Interviewer: An arginine on one of the target's strands sits among several binder side chains. The target is a TonB C-terminal domain-containing protein from the Bacteroidota/Chlorobiota group, and the binder is a nanobody.

Target: MAKSIFLLFFSFFLFSSAYSQDVLKSAEQMPEPVGGLKAFYDYISANLKYPEDAKAKKIEGRVHVTFIVEADGSLSNVQVSKGLGSGCDEEAIRLIKSAPKWSAGKQGGSPVRVEVTRPITFKL

Starting nanobody: EVQLVESGGGLVQAGGSLRLFCAASGFDFGYYEMAWLRQAPGKRREWVALIDYLDIPEYADSVKDRFTISRDNAKNTVSLQMNSLKPEDTAIYFCARETESGGLLWGQGTQVTVSS

Co-folded model of the target and the binder:
């Protein structure tokens, strides 16, 4: 009786803990844009709308956007970790929120949530 | 196969200049951010400069205004012009490419030694 109860609790606990909602910064297989960086940059190039204030001030540079690639490949928790201002930060967020799904990261063969950071470049 | 081959390192007097080169192959070079990293004896590898696919550079504060990164997508090369070199710039310099998930792949490195 004690051994059977211990195994059931142990198995349930390990299984539940292994699939928690933790966000990893590194995984055996890291998430990637579907179609690679080419597809991702083509999407950015086709959809980026340069903010008028940034254009007037001739602001160029990179906005670093941090987000979670979810286990289903959707992108969530989109935040700017290093910005440019003048509307560029908001535009970079909009671009990531509207981006096609990514391939999810994997750990032990199972899809996992992974945090990634990508630069979005603003050049006139 | 991705290859990054650094060259142009050597011994130089403090205040002098060197230009490092990186020949890249095995990937579609124009779509990747490229970078230079360095590792001094007994220290962690640190980034020095990067240049994205649209030629926008960024620099570490310690090298800003002394170093210039550039790329030539026609030749699949990235270079680092290093001016006003200091003994503190002594390190192995590595050319690096971003990975799709934001990590880095780097080459074998080239030694830069700045004598006082």
């Amino acid at each position: 009786m004690a051994k059977s109860i211990f195994l059931l609790f142990f198995s349930f606990f390990l299984f539940s803990s292994a699939y928690s909602q933790d966000v990893l910064k590194s995984a055996e297989q890291m998430p990637e844009p579907v179609g690679g960086l080419k597809a991702f940059y083509d999407y950015i190039s086709a959809n980026l709308k340069y903010p008028e204030d940034a254009k007037a001030k001739k602001i160029e540079g990179r906005v670093h956007v941090t987000f979670i690639v979810e286990a289903d490949g959707s992108l969530s928790n989109v935040q700017v970790s290093k910005g440019l201002g003048s509307g560029c930060d908001e535009e970079a967020i909009r671009l990531i929120k509207s981006a096609p799904k990514w391939s999810a990261g994997k750990q032990g063969g199972s899809p996992v949530r992974v945090e990634v950071t990508r630069p979005i470049t603003f050049k006139l | 196969e991705v290859q990054l081959v650094e060259s142009g390192g050597g011994l130089v007097q403090a205040g002098g200049s060197l230009r490092l080169f990186c020949a890249a192959s095995g990937f579609d070079f124009g779509y990747y951010e490229m970078a230079w990293l360095r590792q001094a004896p007994g220290k962690r590898r640190e980034w020095v400069a990067l240049i994205d696919y649209l030629d926008i550079p960024e620099y570490a504060d310690s090298v800003k205004d002394r170093f210039t990164i550039s790329r030539d997508n026609a030749k699949n090369t990235v270079s680092l012009q290093m001016n006003s070199l200091k003994p503190e710039d002594t390190a192995i310099y590595f050319c690096a490419r971003e990975t799709e998930s934001g990590g880095l792949l780097w080459g074998q490195g080239t030694q830069v030694t700045v004598s006082s």

How do they meet?

Designer: That is target Arg62, which forms salt bridges with binder Glu33 and Asp52, numbering sequentially along each chain. The binder's CDR3 loop reaches target Leu37, Tyr41 and Arg118. All structures and binding changes here are computed, not measured.

Interviewer: Is changing binder glycine 102 to threonine predicted to improve on the starting design, our first reference?

Designer: No, it is a predicted step backward. Gly102 in CDR3 only grazes target Arg118. Threonine may crowd or strain the loop, but the mutant has no reliable structure to show that.

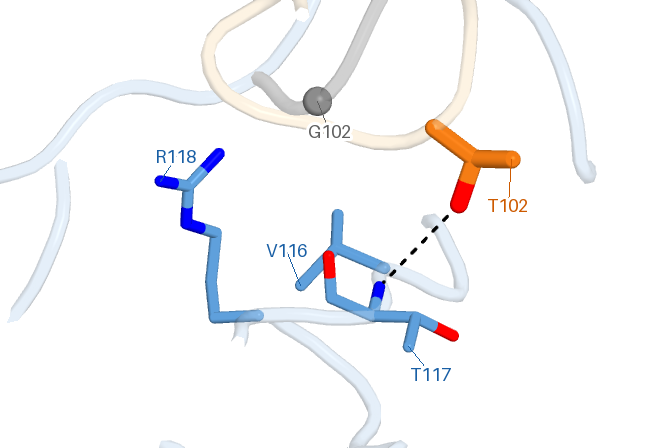
Glycine 102 to threonine near target Val116, Thr117 and Arg118, with the old residue gray, the new orange and the target blue. Throughout, dashed lines are the polar contacts of just the one model drawn; a bond that most other predictions lack is treated as absent in the text.

Interviewer: I only have budget for better binders. Does glycine 30 to lysine with glutamate 33 to tyrosine qualify?

Designer: It qualifies; predicted binding goes up, making this the reference. In CDR1, position 33 trades its salt bridge for packing against target Arg62 and Pro119 and a hydrogen bond to Thr121. Position 30 has no lasting contact either way. Since the changes come together, neither gets individual credit.

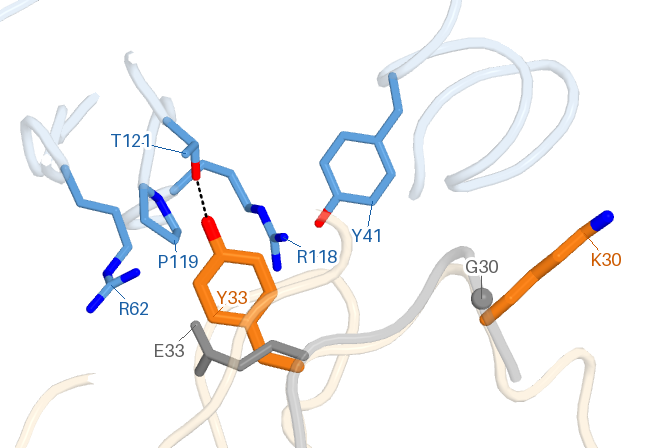
Glutamate 33 to tyrosine and glycine 30 to lysine, with target Arg62, Pro119 and Thr121.

Interviewer: Consider aspartate 52 to glutamate with tyrosine 53 to lysine. Does that raise, lower or preserve binding?

Designer: It lowers predicted binding sharply. In the reference's CDR2, Asp52 pairs with target Arg62 and hydrogen-bonds to Thr121, while binder Tyr53 rests against target Tyr41. The mutant cannot be placed with confidence, and either change could be responsible.

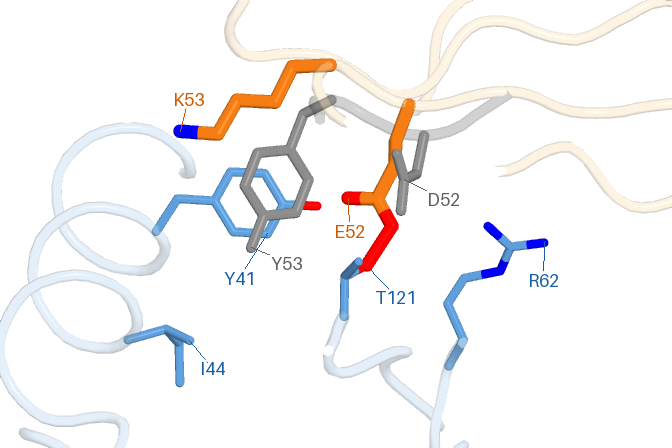
Aspartate 52 to glutamate and tyrosine 53 to lysine, with target Tyr41, Ile44, Arg62 and Thr121.

Interviewer: Is aspartate 52 to glutamate with glutamate 58 to aspartate an improvement over the reference?

Designer: No, it is modelled as a setback. Both acids still pair with target Arg62, but position 58 loses its salt bridge to target Lys82, and binder Ile56 loses a backbone hydrogen bond to Arg62. With the charges unchanged, side-chain length probably matters.

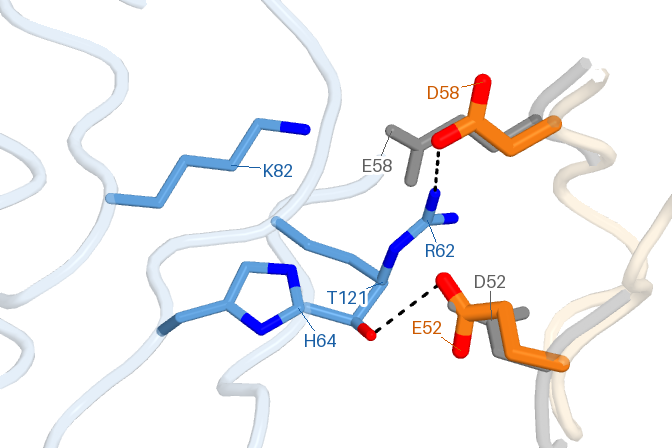
Aspartate 52 to glutamate and glutamate 58 to aspartate, with target Arg62, Lys82 and Thr121.

Interviewer: After proline 57 to isoleucine, does the nanobody bind more or less avidly?

Designer: More avidly, the prediction suggests, and this becomes the reference. The contacts don't explain it: this CDR2 position loses its backbone hydrogen bond to target Arg62, and binder Glu58 loses its bridge to target Lys82.

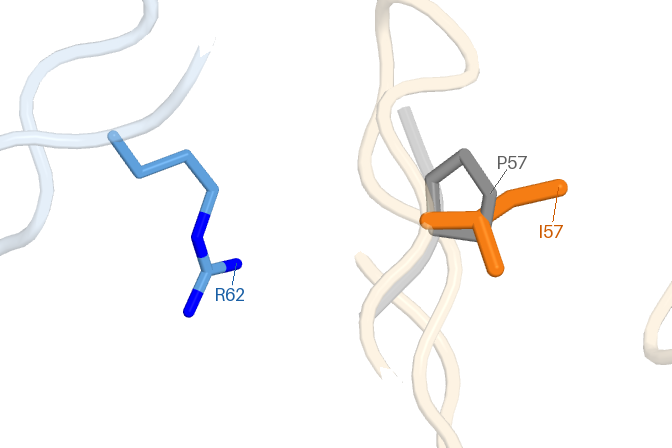
Proline 57 to isoleucine beside target Arg62.

Interviewer: Is leucine 104 to tyrosine predicted to improve on that?

Designer: No, predicted binding weakens. Neither side chain at this CDR3 position steadily touches the target. Binder Tyr33 even gains contacts with target Arg62 and Thr121, so the cause is unclear.

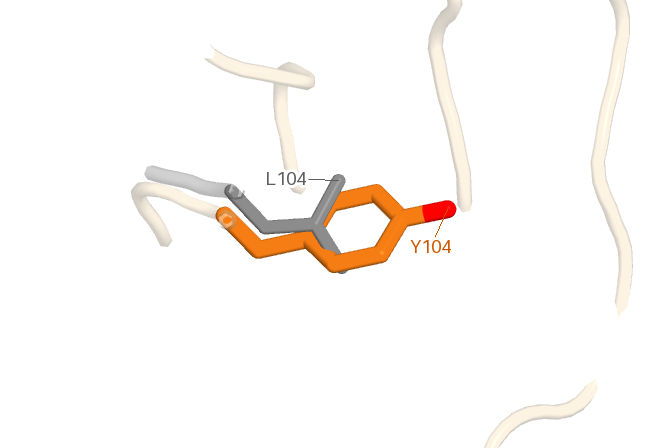
Leucine 104 to tyrosine, with no target residue near enough to draw.

Interviewer: Does leucine 54 to glutamine earn a place in my budget?

Designer: It doesn't; computed binding goes down. Both CDR2 residues lie against target Thr121 and Lys123 and make a backbone hydrogen bond to Lys123. Leucine's hydrocarbon may suit the threonine's methyl group and the lysine's long stem better than a polar amide does.

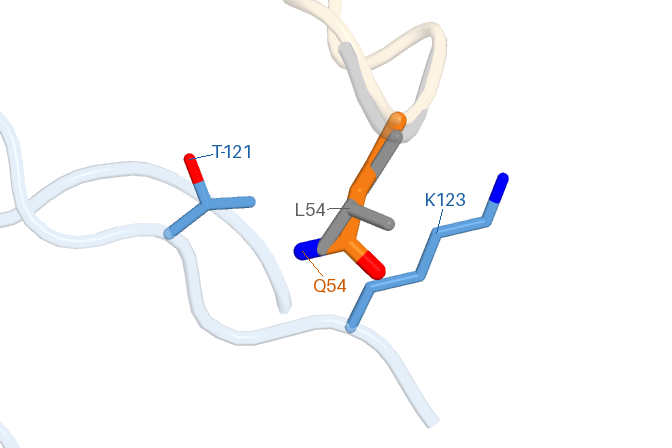
Leucine 54 to glutamine beside target Thr121 and Lys123.

Interviewer: Take glutamate 98 to phenylalanine. Does binding rise, fall or hold?

Designer: It is predicted to fall steeply. Glu98 in CDR3 touches target Leu37, hydrogen-bonds to Tyr41 and forms a salt bridge with Arg118. Phenylalanine can supply neither polar interaction and finds no stable contact. New hydrogen bonds from binder Tyr33 apparently cannot compensate.

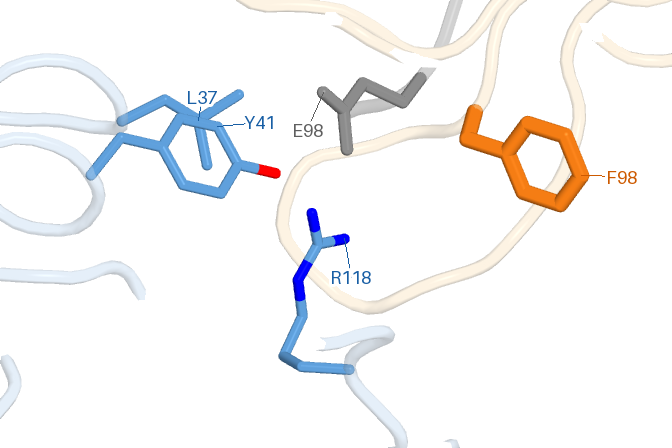
Glutamate 98 to phenylalanine, with target Leu37, Tyr41 and Arg118.

Interviewer: Is returning tyrosine 33 to glutamate an improvement?

Designer: Yes, a predicted improvement, and the new reference. By now Tyr33 only leans on target Pro119, whereas glutamate restores the salt bridge to Arg62. This hints that Lys30 supplies the earlier gain, though the intervening change at position 57 leaves that uncertain.

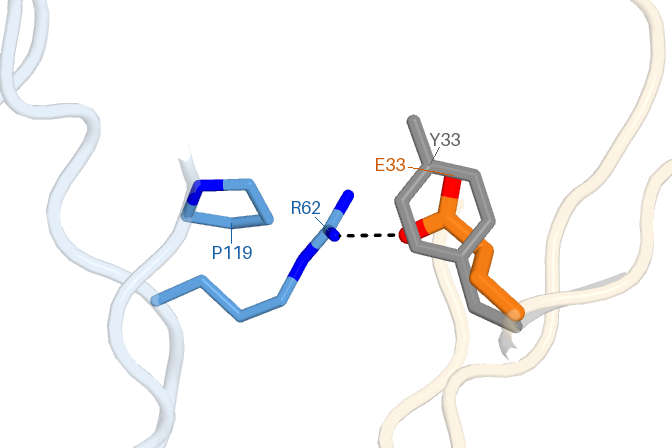
Tyrosine 33 to glutamate, with target Arg62 and Pro119.

Interviewer: After isoleucine 56 to phenylalanine, is binding tighter or looser?

Designer: Tighter, as modelled, so the reference takes on Phe56. This CDR2 position keeps target Arg62 and Thr121, gives up Lys123 and adds Glu60 and Gly61. A flat ring plausibly fits the backbone that glycine leaves exposed, as well as the neighbouring arginine.

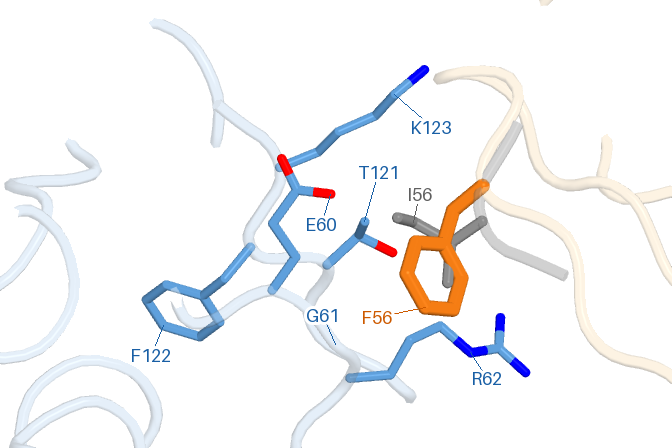
Isoleucine 56 to phenylalanine, with target Glu60, Gly61, Arg62, Thr121 and Lys123.

Interviewer: Is phenylalanine 56 to arginine expected to beat the reference?

Designer: No, it is expected to be a large step backward. Arginine still reaches target Glu60, Gly61 and Thr121 but loses Arg62, perhaps through repulsion between positive charges. Added packing by binder Leu54 and Ser101 does not rescue it.

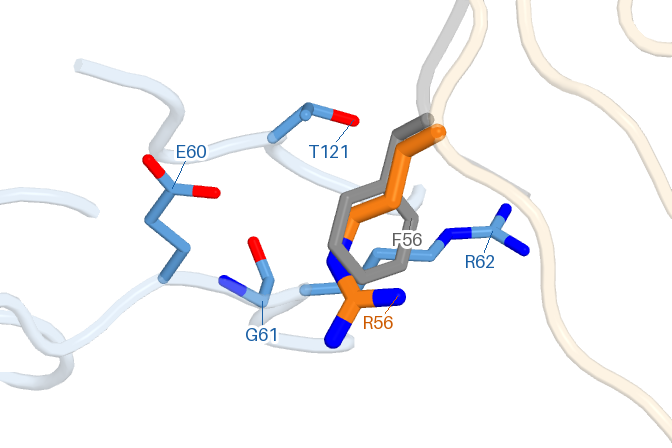
Phenylalanine 56 to arginine, with target Glu60, Gly61, Arg62 and Thr121.

Interviewer: Does glutamate 98 to lysine qualify for the budget?

Designer: It doesn't; predicted binding drops. The contacts with target Leu37, Tyr41 and Arg118 vanish, and lysine has the same charge as Arg118. Binder Tyr31 and Ser101 pick up contacts with target Tyr41 and Pro31, respectively, which may soften the loss.

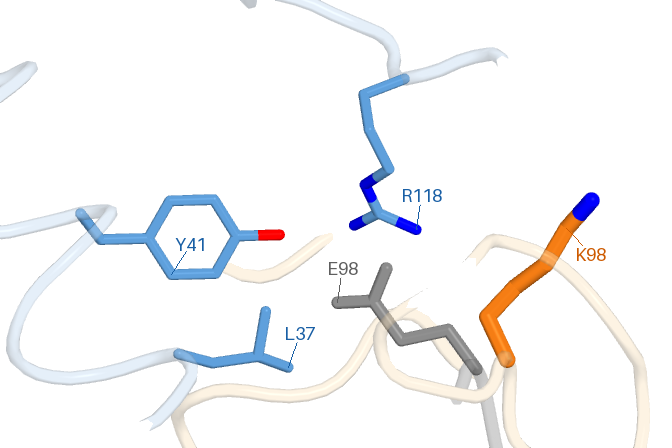
Glutamate 98 to lysine, with target Leu37, Tyr41 and Arg118.

Interviewer: Consider aspartate 52 to histidine. Does it raise, lower or preserve binding?

Designer: It greatly lowers modelled binding. Histidine keeps the hydrogen bond to target Thr121, but binder Leu54 and Phe56 lose some packing, and Glu58 loses its bridge to target Arg62. The bulkier ring seems to disturb CDR2.

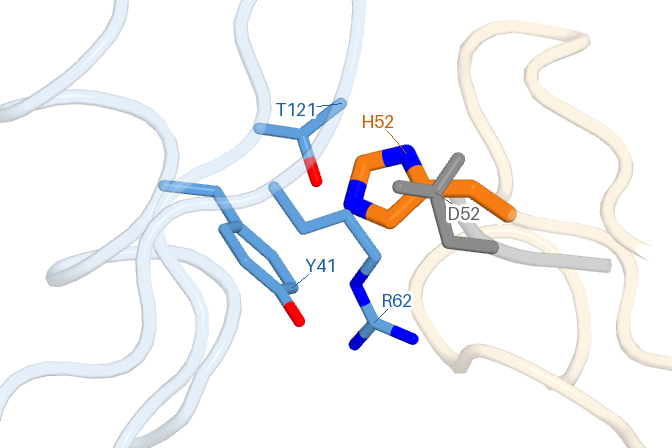
Aspartate 52 to histidine, with target Tyr41, Arg62 and Thr121.

Interviewer: Is lysine 30 to arginine with aspartate 55 to glycine an improvement?

Designer: No, it is predicted to be on par, so the reference stands. Position 30 still has no steady partner, and position 55 in CDR2 only brushes target Lys123 either way. Binder Leu54 loses its backbone hydrogen bond to Lys123 at no evident net cost.

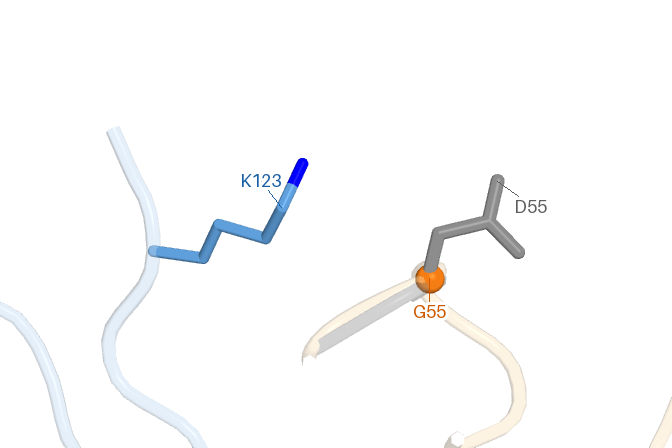
Aspartate 55 to glycine beside target Lys123.

Interviewer: After phenylalanine 56 to leucine, does it bind more or less avidly?

Designer: Apparently neither; computed binding looks unchanged, and Phe56 stays. Leucine covers target Gly61, Arg62 and Thr121 without reaching Glu60, suggesting that a well-shaped hydrophobic side chain suffices even without a ring.

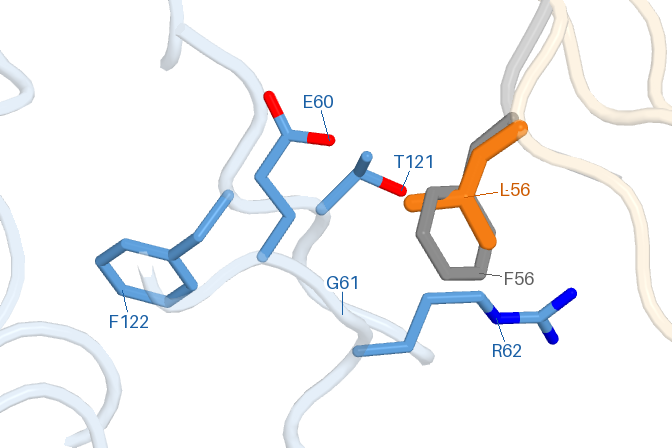
Phenylalanine 56 to leucine, with target Glu60, Gly61, Arg62 and Thr121.

Interviewer: Is phenylalanine 56 to asparagine predicted to improve on the reference?

Designer: No, the prediction is a step backward. Asparagine only skims target Arg62, Thr121 and Lys123, and is probably too small and polar to replace the ring's packing.

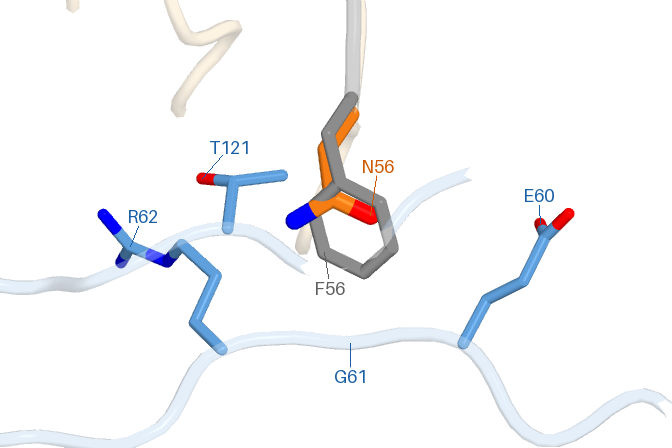
Phenylalanine 56 to asparagine, with target Glu60, Gly61, Arg62 and Thr121.

Interviewer: If I pay only for improved binding, does aspartate 52 to alanine qualify?

Designer: It doesn't; predicted binding goes far down. Alanine loses the hydrogen bond to target Thr121 and scarcely reaches Arg62. Binder Phe56 also lets go of target Glu60, and binder Glu98 of target Leu37 and Tyr41, so Asp52 may help seat the whole interface.

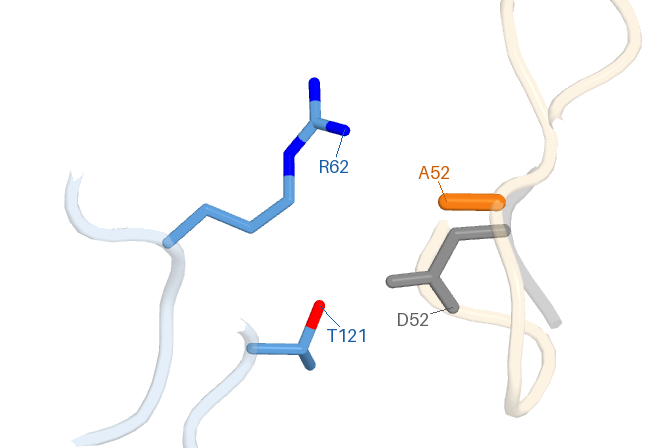
Aspartate 52 to alanine, with target Arg62 and Thr121.

Interviewer: Which design comes out best overall?

Designer: The one carrying glycine 30 to lysine, isoleucine 56 to phenylalanine and proline 57 to isoleucine. It is predicted to bind far better than the start, with a confidently modelled interface.

Its sequence: EVQLVESGGGLVQAGGSLRLFCAASGFDFKYYEMAWLRQAPGKRREWVALIDYLDFIEYADSVKDRFTISRDNAKNTVSLQMNSLKPEDTAIYFCARETESGGLLWGQGTQVTVSS

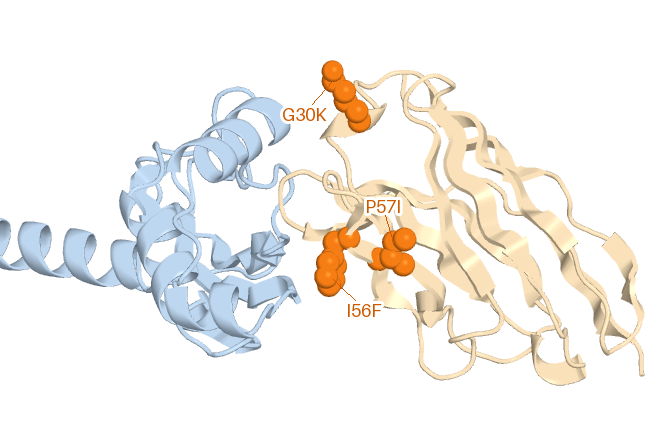
The whole final complex, with the target pale blue, the binder pale orange and side chains that differ from the start as orange spheres.

Interviewer: What does this target want from a binder?

Designer: The predictions favor acids facing its arginines: binder Glu33 and Glu58 at target Arg62, and binder Glu98 at target Arg118 and Tyr41. They favor aspartate at binder position 52, hydrogen-bonded to target Thr121, with hydrophobic packing nearby from leucine at 54 and phenylalanine or leucine at 56. Binder Ile57 is favored and Lys30 is retained, though contacts explain neither.

They argue against replacing Asp52 or Glu98, putting polar or positive side chains at 56, and using glutamine at 54, threonine at 102 or tyrosine at 104. Even exchanging the acids at 52 and 58 is disfavored, so matching charge appears to need matching reach.